A methionine on a helix of the bacterial quinol monooxygenase YgiN lay amid the site in this study, with a glutamate beside it and a strand nearby. The binder was a nanobody.

Target sequence: MVKFGLLVLLEAKPGKEAEAAAFLKSALPLVEAEPETTAWFGIQIGPSTFGIFDVFPDEAGRQAHLTGKVAAALMEKAADLFQGSPNIQQANVLASKLPK

Starting nanobody: EVQLVESGGGLVQAGGSLRLSCAASGRIFGFIMMGWFRQAPGKERTFVARINWNDGSTYYADSVKGRFTISRDNAKNTVYLQMNSLKPEDTAIYYCAALLLDSGGQIGLYWGQGTQVTVSS

Every structure and binding outcome described here was computed, and none was measured. Numbering runs sequentially along each chain rather than by an antibody scheme. Mutated residues belong to the nanobody, and the partners they touch belong to YgiN. Each trial was compared with the best design so far, called the reference.

The first trial put aspartate in place of Gly108, which grazed Pro86, and arginine in place of Leu109, which lay against Met75 and Pro86 and made a backbone hydrogen bond to Ser85. In silico, these CDR3 mutations lowered affinity sharply. No reliable pose emerged, perhaps because charges suited this nonpolar patch poorly.

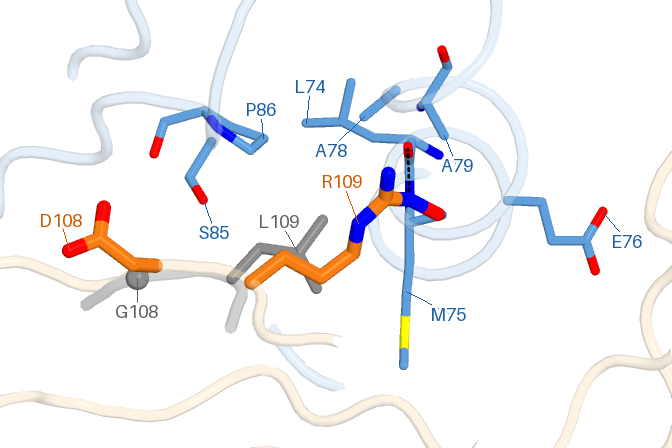
Arg109 and Asp108 in orange, with the old residues in gray and target residues including Met75, Ser85 and Pro86 in blue. Dashes in these pictures mark polar contacts in a single prediction; the text follows the consensus of the predictions, so the two can differ.

Next came leucine in place of Gly35 in CDR1 and isoleucine in place of Gly105 in CDR3, where the glycines had skimmed Met75 and Gln90, respectively. The predicted affinity roughly equalled that of the reference, which was retained. Ile105 formed a backbone-to-backbone hydrogen bond with Gln90, but Leu35 found no steady partner and the binder's Met33 left Met75, so gains and losses may have cancelled.

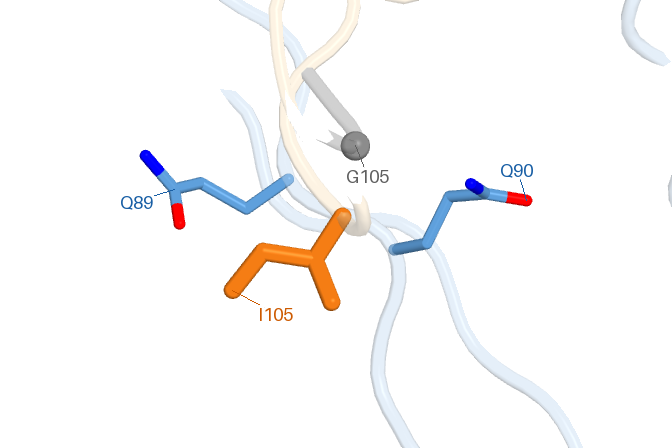
Isoleucine in place of Gly105, with the target's Gln89 and Gln90.

In CDR1, arginine went in place of Gly30, which had no steady contact, and tyrosine in place of Ile32, which rested on Leu66. Computed affinity improved greatly, and this design became the reference. Both new residues hydrogen-bonded to Gln63, and Tyr32 also lay across Gln63, Leu66 and Thr67. A ring with a polar tip plausibly suited this partly polar helix, although the two contributions were not separated.

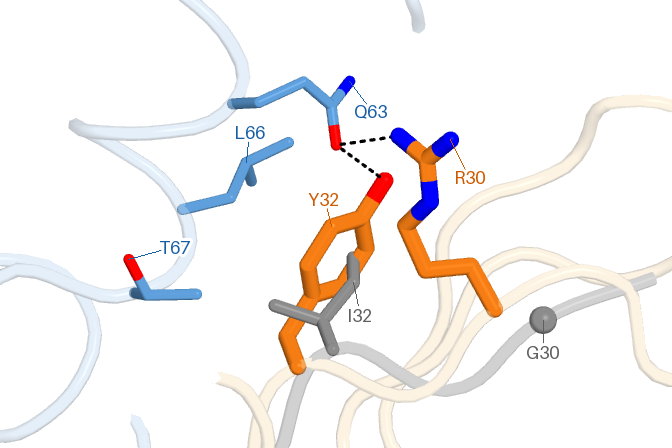
The new Tyr32 and Arg30, with the target's Gln63, Leu66 and Thr67.

Histidine in place of that Tyr32 was paired with phenylalanine in place of Tyr59, a CDR2 residue touching Glu76. The variant was expected to bind far more weakly than the reference. His32 kept Leu66 and Thr67 but lost Gln63, and Phe59 had no lasting contact, suggesting that one or both tyrosine hydroxyls mattered.

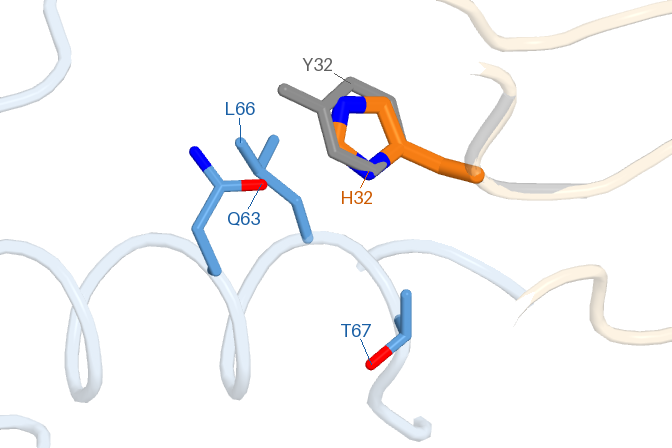
Histidine in place of Tyr32, with the target's Gln63, Leu66 and Thr67.

The fifth trial set methionine in place of Arg30, a partner of Gln63, and arginine in place of Leu109, over Met75 and Pro86. Under these mutations the modelled interface became much weaker. As in the earlier trial with Arg109, no dependable pose was found, which cast suspicion on that charge.

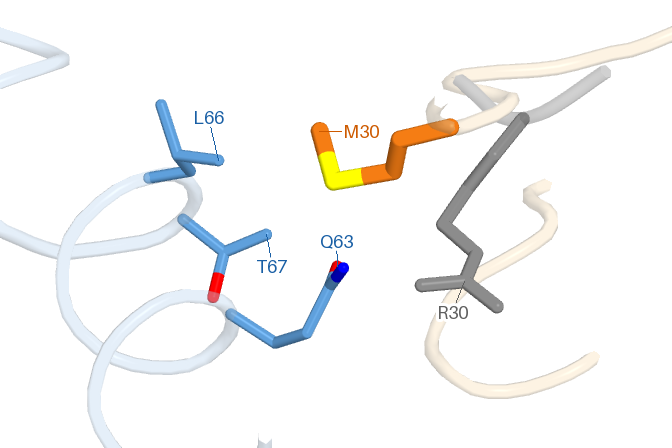
Methionine in place of Arg30, with the target's Gln63, Leu66 and Thr67.

Arginine in place of Asn52, which hydrogen-bonded from CDR2 to the Thr67 backbone, accompanied phenylalanine in place of Leu101, a CDR3 residue brushing Gln90. The predicted advantage in binding went to the reference. Phe101 settled against Gln90, but Arg52 only grazed Thr67, Gly68 and Lys69, and the lost hydrogen bond may have outweighed the added packing.

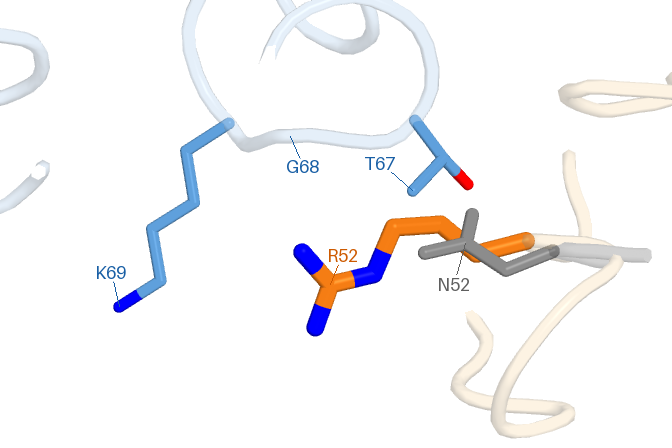
Arginine in place of Asn52, with the target's Thr67, Gly68 and Lys69.

Glutamate then went in place of Gly105, whose backbone bonded to Gln90, and glycine in place of Leu109, on Met75 and Pro86. In silico, affinity fell steeply. Glu105 scarcely reached Gln90, while Gly109 made backbone hydrogen bonds to Ser85 and Pro86 but had no side chain to cover Met75. Backbone bonding apparently could not repay these losses.

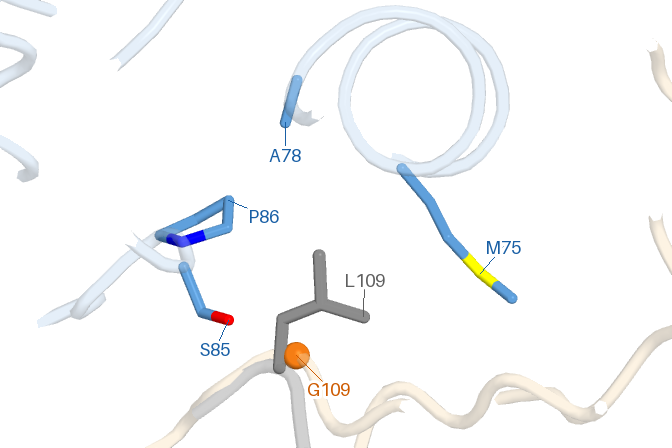
Glycine in place of Leu109, with the target's Met75, Ser85 and Pro86.

The eighth trial put serine in place of Phe29, which lacked a steady partner, and phenylalanine in place of Met33, which touched Thr67, Ala71, Ala72 and Met75. The computed affinity exceeded that of the reference, and both CDR1 mutations were carried forward. Ser29 remained unengaged and Phe33 met the same residues as methionine had. A rigid ring may have filled that surface better, but the contacts alone did not explain the gain.

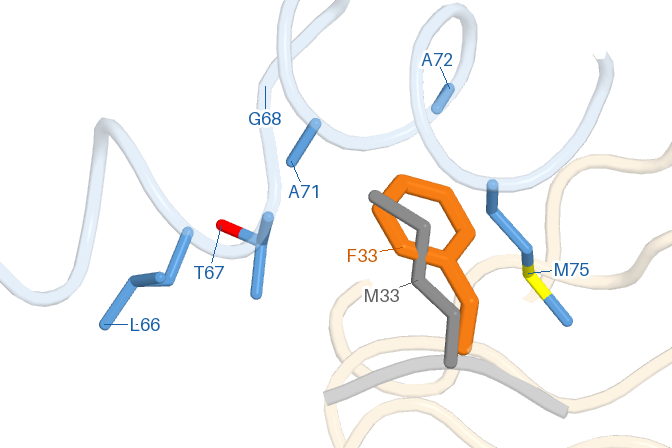
Phenylalanine in place of Met33, with the target's Thr67, Ala71, Ala72 and Met75.

Isoleucine in place of Phe31, a CDR1 residue without stable contacts, came with arginine in place of Tyr59, which by then only skimmed Glu76. Predicted affinity improved, giving a new reference. Ile31 stayed uninvolved, whereas Arg59 lay against Glu76 and formed a salt bridge with it. That pairing probably drove the gain, despite losses that included a salt bridge from the binder's Glu44 to Lys16.

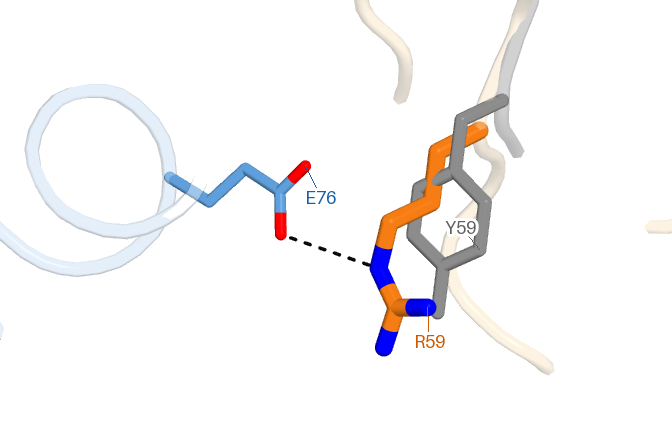
Arginine in place of Tyr59, with the target's Glu76.

Glutamine was tried in place of Tyr32, which spanned Gln63, Leu66 and Thr67, with lysine in place of Arg59, the partner of Glu76. The variant was predicted to bind much more weakly. Lys59 preserved the salt bridge, but Gln32 held only Thr67, making the missing tyrosine the likelier cause.

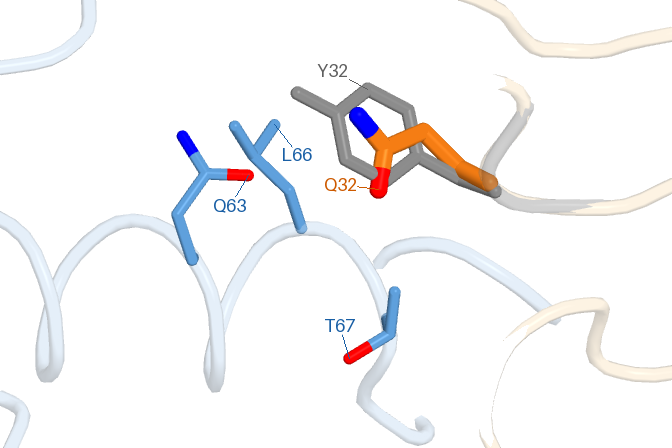
Glutamine in place of Tyr32, with the target's Gln63, Leu66 and Thr67.

Arginine in place of Asn52, bonded to the Thr67 backbone, was next combined with lysine in place of Leu101, at the fringe of Gln90. Under this pair the modelled interface weakened. Arg52 kept the hydrogen bond this time, but the binder's Asn54 lost Thr67, and Lys101 merely brushed Gln63 and Gln90. Arginine's bulk may have unsettled CDR2 in both of its trials.

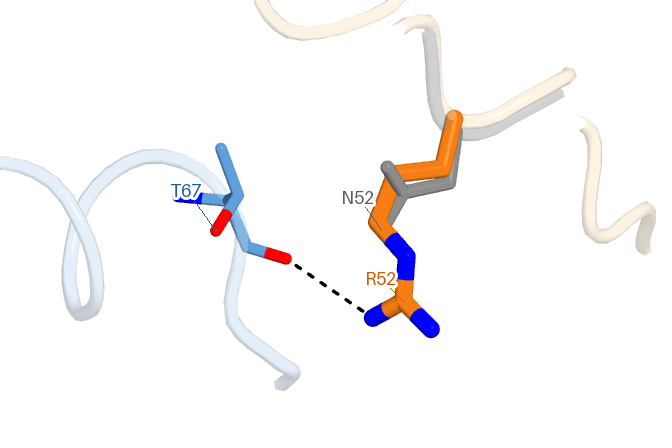
Arginine in place of Asn52, with the target's Thr67.

The twelfth trial placed lysine in place of Phe33, on the surface from Thr67 to Met75, and leucine in place of Ile107, which touched Leu66, Ile88 and Gln90 from CDR3. The reference held the advantage in predicted binding. Lys33 hydrogen-bonded to the Thr67 and Gly68 backbones, but the binder's Asn52 and Asn54 lost Thr67. Leu107 kept the packing without the backbone bond to Ile88. Either disturbance could have been responsible.

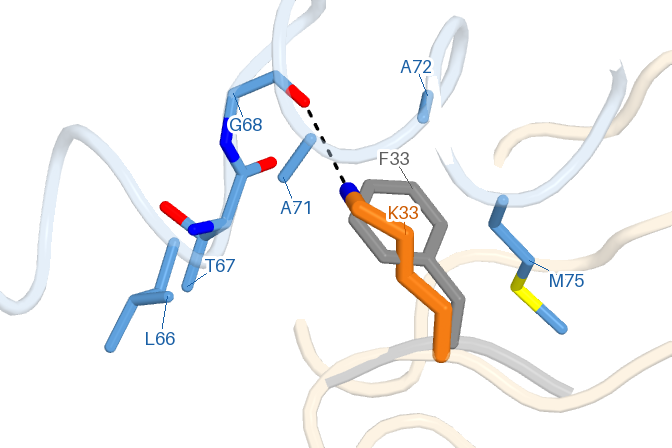
Lysine in place of Phe33, with the target's Thr67, Gly68, Ala71, Ala72 and Met75.

Lysine in place of Arg50, a CDR2 residue lying against Glu76 in a salt bridge, was joined by glutamine in place of Gly105, bonded to Gln90. In silico, affinity dropped. Both polar links survived, but Lys50 rested on Ala72 instead, hinting that arginine's broad guanidinium group offered Glu76 more than charge.

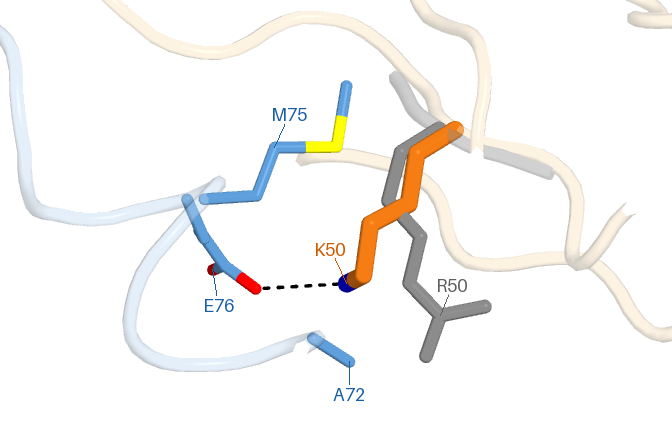
Lysine in place of Arg50, with the target's Ala72, Met75 and Glu76.

Proline went in place of Phe33, which covered Thr67, Ala71, Ala72 and Met75, and tyrosine in place of Arg59, paired with Glu76. The expected affinity trailed far behind that of the reference. Pro33 reached only Met75 and Tyr59 had no steady partner, so lost packing and a lost salt bridge probably compounded each other.

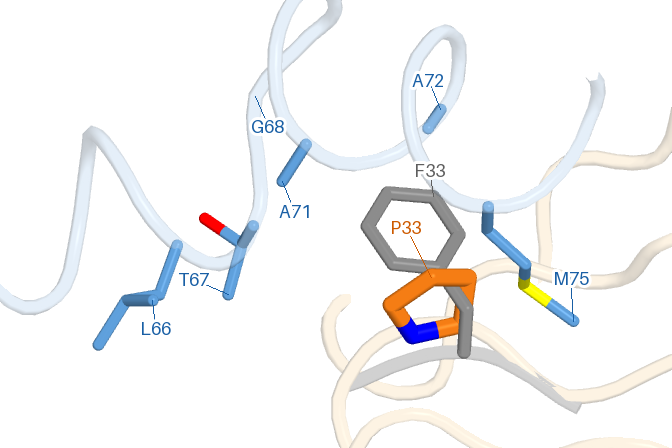
Proline in place of Phe33, with the target's Thr67, Ala71, Ala72 and Met75.

Valine in place of Tyr32, on Gln63, Leu66 and Thr67, was tested with leucine in place of Ala98, a CDR3 residue grazing Met75. Computed affinity was greatly reduced. No trustworthy pose resulted; valine may have been too short, or leucine too crowded.

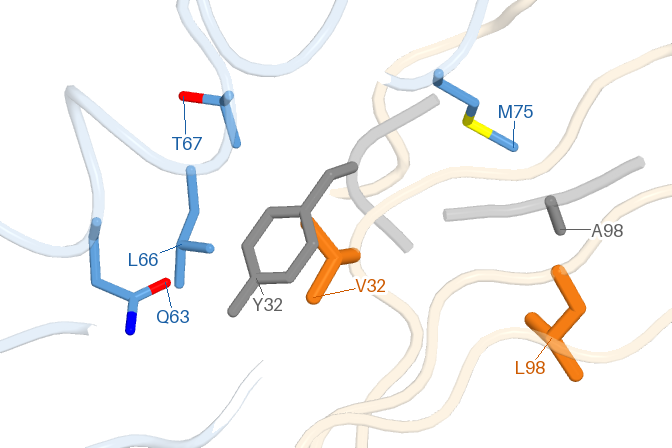
The new Val32 and Leu98, with the target's Gln63, Leu66, Thr67 and Met75.

Glycine in place of Phe33, over the alanines and Met75, was coupled with glutamine in place of Gly105, beside Gln90. The variant was expected to show far weaker binding. It could not be placed with confidence, and since Gln105 had earlier allowed a pose, removal of the ring was the likelier reason.

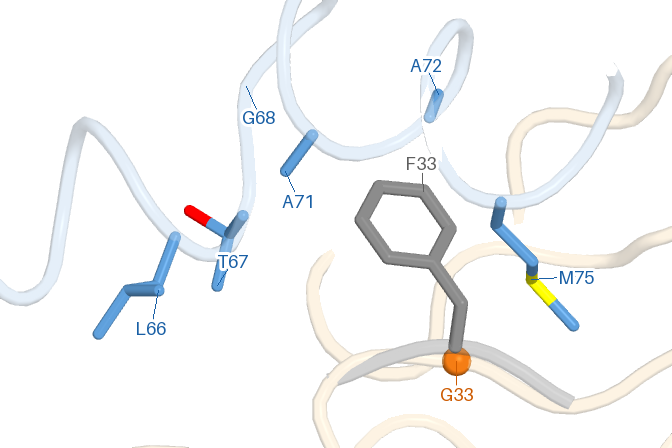
Glycine in place of Phe33, laid onto the earlier design's pose, with the target's Thr67, Ala71, Ala72 and Met75.

Valine went in place of Leu101, which brushed Gln90, and methionine in place of Leu109, on Met75 and Pro86. The modelled interface became neither appreciably stronger nor weaker, and the reference stood. Val101 stayed peripheral and Met109 reproduced leucine's contacts, suggesting that another nonpolar side chain of similar size could serve there.

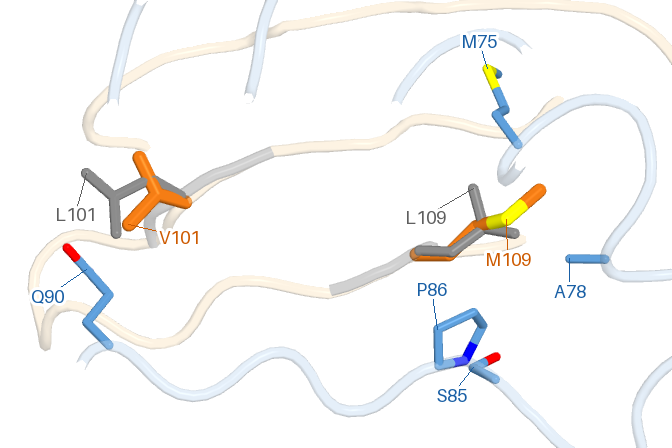
The new Met109 and Val101, with the target's Met75, Ser85, Pro86 and Gln90.

The best design overall came from the ninth trial and carried Ser29, Arg30, Ile31, Tyr32, Phe33 and Arg59. Its interface was confidently modelled, and its predicted binding far surpassed that of the start.

Final nanobody: EVQLVESGGGLVQAGGSLRLSCAASGRISRIYFMGWFRQAPGKERTFVARINWNDGSTRYADSVKGRFTISRDNAKNTVYLQMNSLKPEDTAIYYCAALLLDSGGQIGLYWGQGTQVTVSS

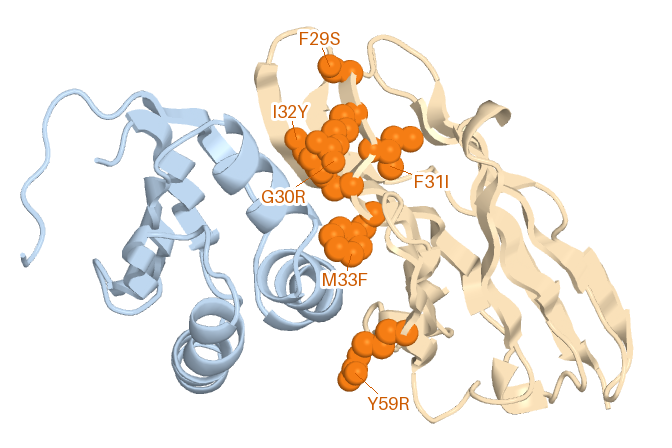
The whole final complex, with YgiN pale blue, the nanobody pale orange and side chains that differ from the start as orange spheres.

Mutations came in pairs, so preferences at single positions remained inferences. The predictions favored aromatic residues in CDR1: tyrosine at 32, bonding to the target's Gln63 alongside the binder's Arg30, and phenylalanine at 33, covering Thr67, Ala71, Ala72 and Met75. In CDR2 they favored arginines at 50 and 59 around the target's Glu76, and a compact asparagine at 52 for the Thr67 backbone. In CDR3 they favored isoleucine at 107 against the target's strand, and leucine or methionine at 109 over Met75 and Pro86. The framework's Phe37, Phe47 and Trp111 added packing but were never varied. The changes to avoid, by these predictions, were giving up the tyrosine at 32 or the ring at 33, arginine at 52, and arginine or glycine at 109.